The target was a leucine-rich repeat domain-containing protein from Prevotella sp. P5-126, possibly just one domain of it, and the binder was a nanobody.

Target sequence: MGLKCYTVYNGTKIIGDNAFYISKIESIISPNGLTCIGNAAFCGCANLKEIKLPDTLTEIGEGAFCGCI

Starting nanobody: QVQLVESGGGLVQAGGSLKVSCAASGRTFRIINMAWFRQAPGKEREFVSGINLYGNTKYADSVKGRFTISRDNTKNTVSLQMDSLKPEDTAVYYCAASLNWTRYIIDPNRYDYWGQGTQVTVSS

The site lay in the target's loops from A46 to I69, which mix charged residues (K49, E50, K52, D55) with hydrophobic ones (L48, L53, F65, I69). Numbering runs sequentially along each chain, not by an antibody scheme. Every structure and every verdict on binding here came from prediction, not measurement. Mutations were made in the nanobody, and each variant was compared with the reference, the best design up to that point.

## Variant 1: N56D

N56, in CDR2, had no steady contact with the target. With N56D, the modelled interaction was essentially unchanged, and the starting design remained the reference. The aspartate rested against target I69, a contact that brought no evident benefit.

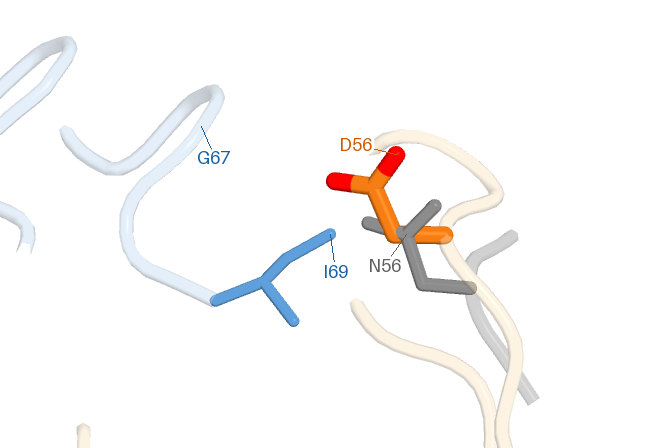
N56D near target G67 and I69, with the old side chain in gray, the new one in orange and target residues in blue. Only one of the repeated predictions is pictured each time, with dashes for its possible hydrogen bonds; the text follows the consensus of the predictions, so the two can differ.

## Variant 2: W101Y and Y104S

Both mutations fell in CDR3. W101 lay against target L48, K49, E50, F65 and C68 and made a main-chain hydrogen bond with I51, while Y104 leaned on target K49. The result was a large predicted loss, and the variant could not be placed reliably. Shrinking two aromatics may have removed too much packing, but their effects could not be separated.

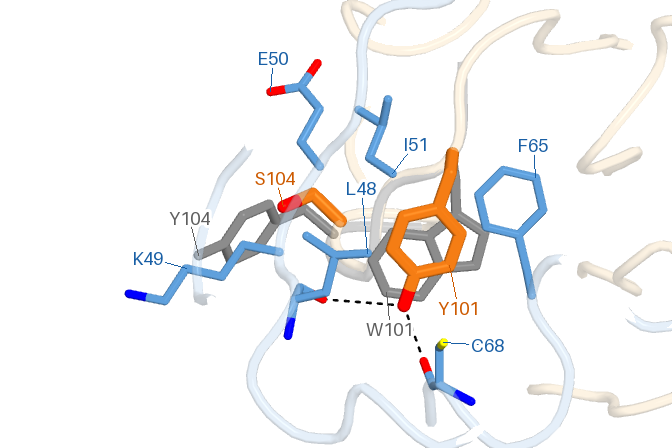
W101Y and Y104S, with target L48, K49, E50, I51, F65 and C68.

## Variant 3: S98R, N100D and W101Y

Here W101Y came with two other CDR3 mutations. S98 had no steady contact, whereas N100 touched target K52 and hydrogen-bonded to the L53 backbone. The variant underperformed in silico, with no trustworthy binding mode. Two new charges might have disturbed the loop, though no single mutation could be blamed.

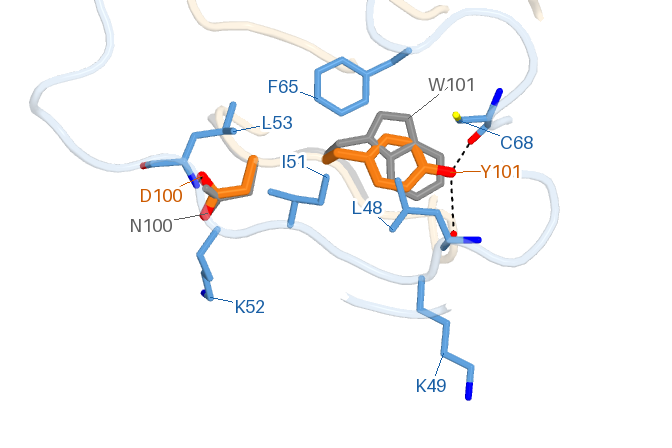
W101Y and N100D, with target residues including I51, K52, L53 and F65.

## Variant 4: N100E, W101D and T102W

This variant replaced three consecutive CDR3 residues: N100 beside target K52 and L53, W101 against the patch around F65, and T102 against target E50. The modelled interaction got much weaker, and its geometry was uncertain. A carboxylate is a poor substitute for a ring on a partly hydrophobic surface, but either neighbouring mutation could also have contributed.

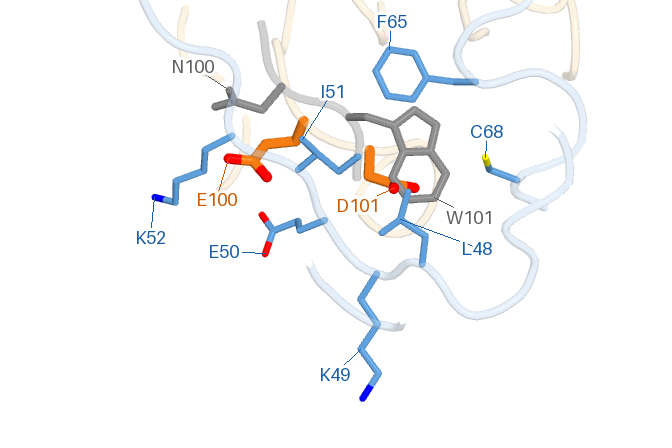
W101D and N100E, laid onto the earlier design's pose, with target residues including E50, K52 and F65.

## Variant 5: N100W

N100W alone put an indole in place of the amide that lay by target K52 and bonded to the L53 backbone. The variant performed about as well as the reference in silico. W100 covered target E50 and K52, binder L99 took up a main-chain bond to L53, and binder D112 formed a salt bridge with K52. However, binder R30 lost its bonds to target L53 and P54, and W101 left K49. The gains and losses apparently cancelled.

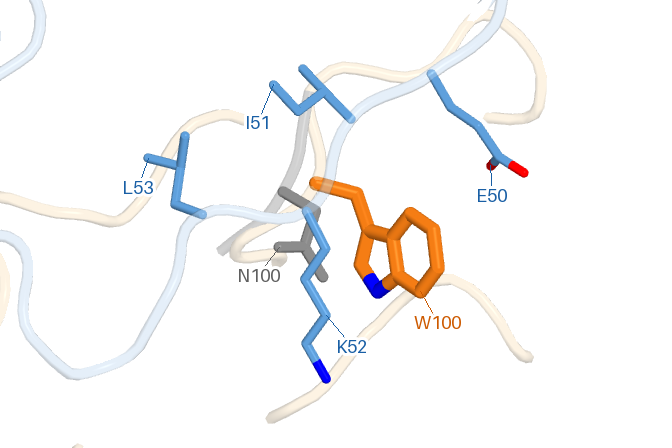
N100W, with target E50, I51, K52 and L53.

## Variant 6: R30L and R110Q

R30, in CDR1, bonded to the backbone of target L53 and P54 and formed a salt bridge with D55. R110, in CDR3, paired with target E50. Replacing both gave a large predicted loss and left no dependable model of the complex. Leucine cannot donate side-chain hydrogen bonds and glutamine has no charge, so either substitution could have removed a polar anchor.

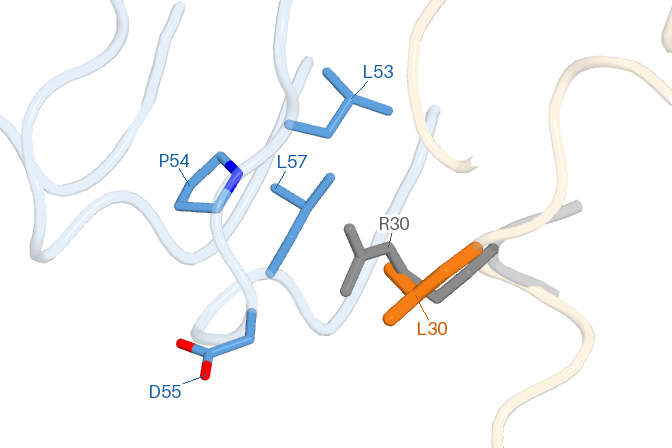
R30L, with target L53, P54, D55 and L57.

## Variant 7: T102D

T102 sat against target E50. The aspartate variant underperformed badly in silico and found no convincing placement. Repulsion between the two carboxylates was a plausible cause, although losing threonine's particular shape and hydroxyl could have mattered as much.

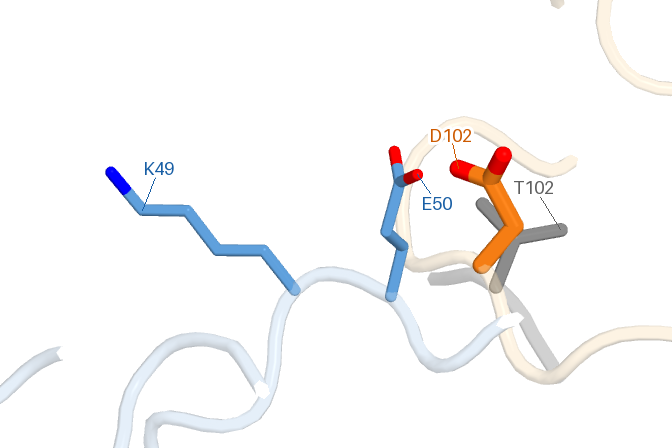
T102D, with target K49 and E50.

## Variant 8: F29K and W101Y

F29, in CDR1, rested on target L57 and T58, and W101 occupied the patch around L48, F65 and C68. The modelled interaction got stronger, and this variant became the reference.

Y101 kept the tryptophan's contacts, added packing on target I51, and hydrogen-bonded to the backbone of L48 and C68. K29 made no steady contact. Binder R30 shifted toward target L57, giving up its L53 hydrogen bond and D55 salt bridge, and binder I32 reached F65. A ring tipped with a hydroxyl seemed well suited to a hydrophobic patch edged by backbone groups, though F29K may have shared the credit. The losses in variants 2 and 3 therefore probably depended on the mutations accompanying W101Y.

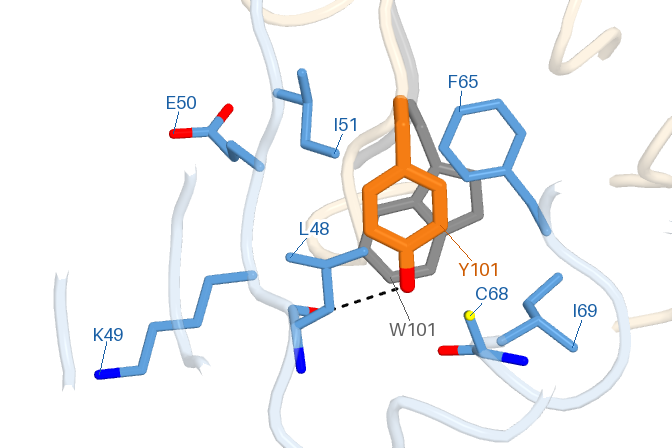
W101Y, with target residues including L48, I51, F65 and C68.

## Variant 9: N52I

N52, in CDR2, only grazed target I69. N52I produced a predicted gain and was carried forward. The isoleucine settled against I69, while binder Y54 moved toward target E62, losing its packing on F65 and its bonds to the A64 and F65 backbone. Matching one aliphatic side chain with another probably outweighed those losses.

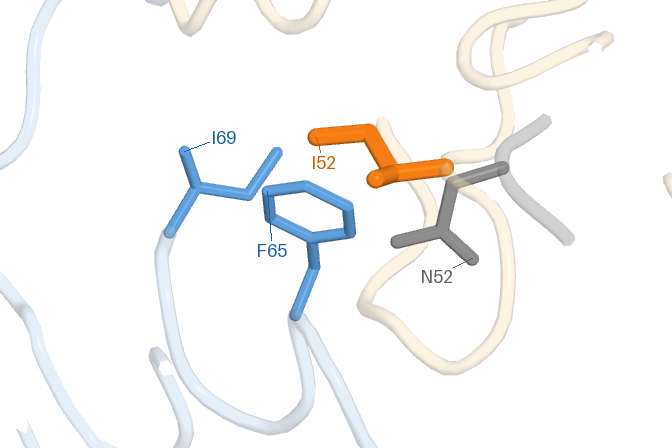
N52I, with target F65 and I69.

## Variant 10: Y54D, N56D and I105L

In CDR2, Y54 now lay along target G61, E62 and G63, and N56 touched I69 and bonded to its backbone. I105, in CDR3, scarcely reached I69. The triple variant outperformed the reference in silico and replaced it.

D54 hydrogen-bonded to the target backbone from G63 through C66, and D56 to that of G67 and C68. L105 and Y101 both packed against I69, and R110 against E50. The short carboxylates plausibly suited a loop offering backbone amides. No mutation was isolated here, however, and N56D alone had been neutral in the starting design.

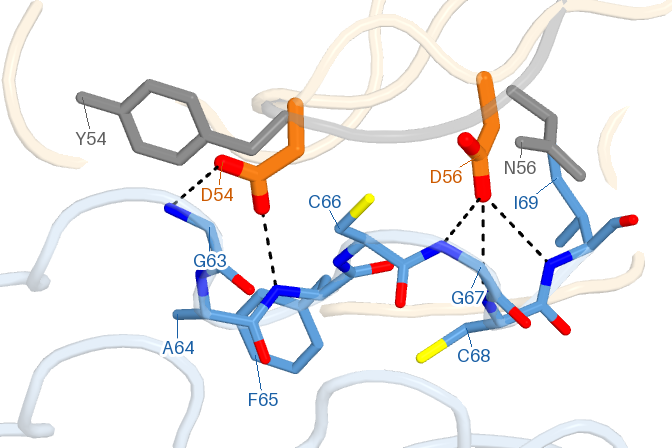
Y54D and N56D, with the target stretch from G63 to I69.

## Variant 11: K29W and D56V

K29 just brushed target I60, while D56 bonded to the G67 and C68 backbone and touched I69. Together the mutations gave a predicted loss. W29 restored aromatic contact with target L57 and T58, but V56 kept only the I69 packing. Binder I52 also lost contact with target F65, and Y101 with I69. The missing hydrogen bonds offered a likely explanation, although a cost from W29 could not be excluded.

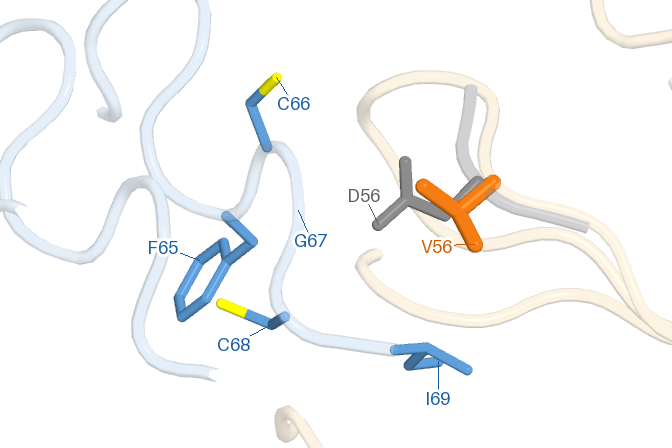
D56V, with target F65, C66, G67, C68 and I69.

## Variant 12: N33S

N33, in CDR1, made no steady contact with the target. With serine there, the modelled interaction got stronger, and the mutation joined the reference. S33 had no steady contact either. Target C66 exchanged packing with binder D54 for packing with D56, and Y101 lost contact with I69. These shifts did not explain the gain, which may have come indirectly through loop conformation.

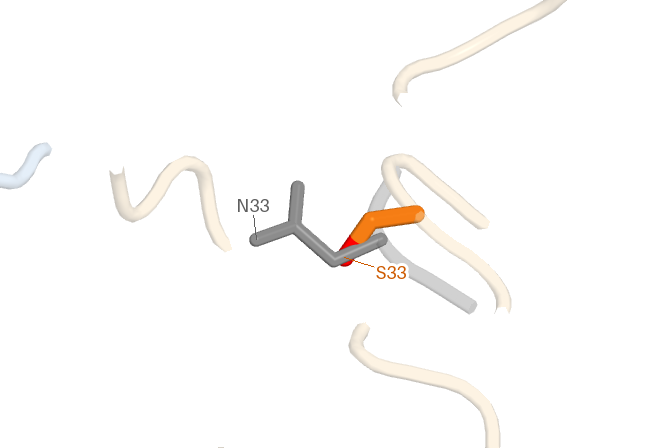
N33S, with no target residue close enough to be drawn.

## Variant 13: D56Y, Y101F and R103K

All three original residues bonded to the target backbone: D56 at G67, C68 and I69, Y101 at L48 and I51, and R103 at A46, L48, K49 and C68. This combination underperformed in silico.

Y56 merely lay against I69. F101 kept most of the packing and the I51 main-chain bond but lost the bond to L48, and K103 retained only the A46 and K49 bonds. Each substitution thinned the hydrogen-bond network, which probably accounted for the loss, in unknown shares.

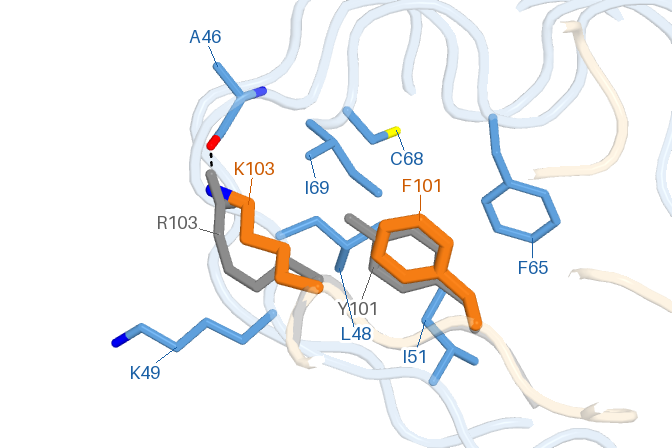
Y101F and R103K, with target residues including A46, L48, K49 and C68.

## Variant 14: I32T

I32, in CDR1, packed against target L53 and F65. With threonine in its place, the modelled interaction got weaker. T32 made only glancing contact with target L53 and I60, and the return of the salt bridge between binder R30 and target D55 did not compensate. The smaller, more polar side chain probably left this hydrophobic spot underfilled.

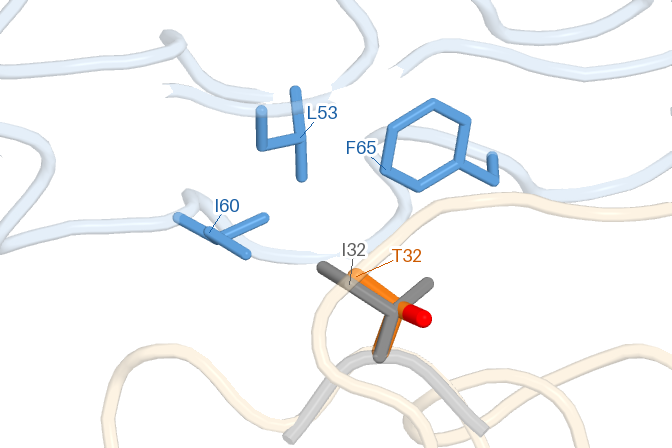
I32T, with target L53, I60 and F65.

## Variant 15: Y104Q

Y104 lay across target K49 and E50. The glutamine variant showed a predicted loss. Q104 held no steady contact, and binder T102 lost both its hydrogen bond and its packing with E50. The ring had probably covered the aliphatic parts of the two target side chains while helping to position T102. This also made Y104S a plausible culprit in variant 2.

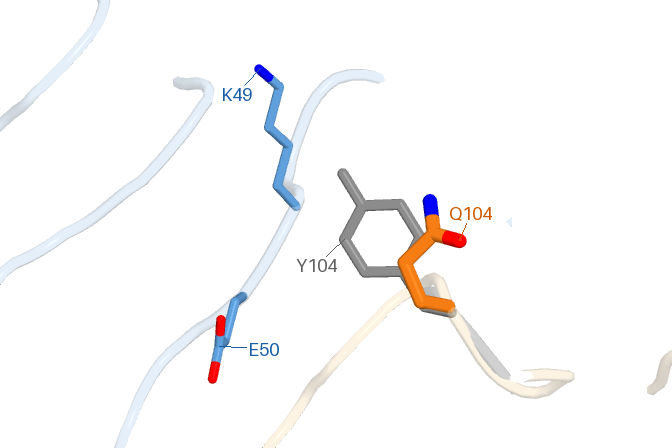
Y104Q, with target K49 and E50.

## Variant 16: Y101I and Y104D

Y101 spanned target L48 to I51, F65 and C68, and Y104 covered K49 and E50. Mutating both made the modelled interaction far weaker, with no reliable arrangement of the partners. Isoleucine lacks tyrosine's flat face and hydroxyl, and aspartate would have brought negative charge near E50. Either or both could have been responsible.

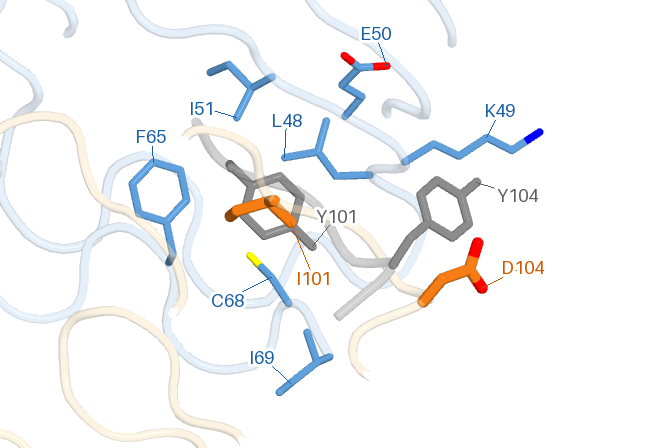
Y101I and Y104D, with target residues including L48, K49, E50 and F65.

## Variant 17: T102I

In this reference, T102 both touched target E50 and hydrogen-bonded to it. T102I caused a large predicted loss, and the complex could not be modelled with confidence. Isoleucine keeps the β-branch but is larger and lacks the hydroxyl. Since aspartate had also fared badly, charge repulsion could not be the whole story here; the position seemed to need threonine's compact shape, its hydrogen-bond donor, or both.

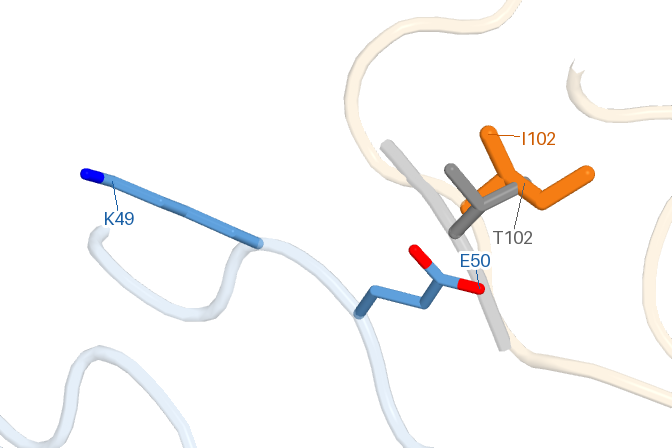
T102I, with target K49 and E50.

## The final design and the target's preferences

The best design was variant 12, carrying F29K, N33S, N52I, Y54D, N56D, W101Y and I105L. It far outperformed the starting nanobody in silico, and its interface was predicted with confidence.

Final nanobody: QVQLVESGGGLVQAGGSLKVSCAASGRTKRIISMAWFRQAPGKEREFVSGIILDGDTKYADSVKGRFTISRDNTKNTVSLQMDSLKPEDTAVYYCAASLNYTRYLIDPNRYDYWGQGTQVTVSS

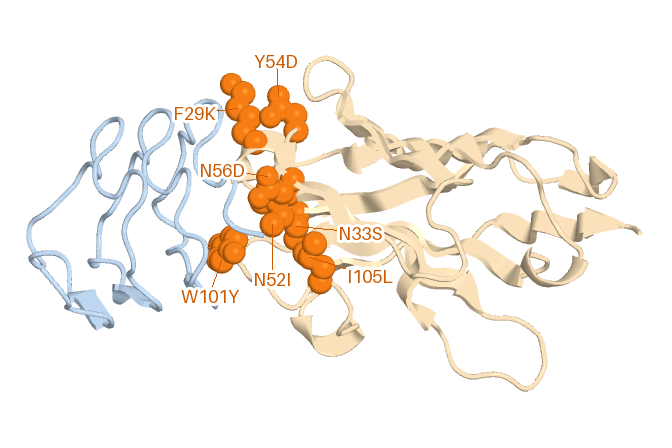
The final complex, with the target in pale blue, the binder in pale orange and side chains that differ from the start as orange spheres.

The predictions favored an interface centred on CDR3, with main-chain bonds from binder 101 and 103 to target I51 and K49. They preferred an aromatic at 101, probably best as tyrosine, against target L48, F65 and C68. Single mutations supported threonine at 102 and tyrosine at 104 beside target E50 and K49, and isoleucines at 32 and 52 against target L53/F65 and I69 respectively. Serine was preferred to asparagine at 33 for unclear reasons, while position 100 tolerated tryptophan.

Evidence from combined mutations, and thus less certain, favored aspartate at 56 and arginines at 30 and 103 for bonding to the target backbone, with arginine at 110 opposite E50. K29, D54 and L105 came in with predicted gains but were not among the final model's steady contacts.

The changes to avoid, by these predictions, were replacing T102, removing the rings at 101 or 104, putting a small polar residue at 32, and trading hydrogen bonds to the target backbone for packing alone.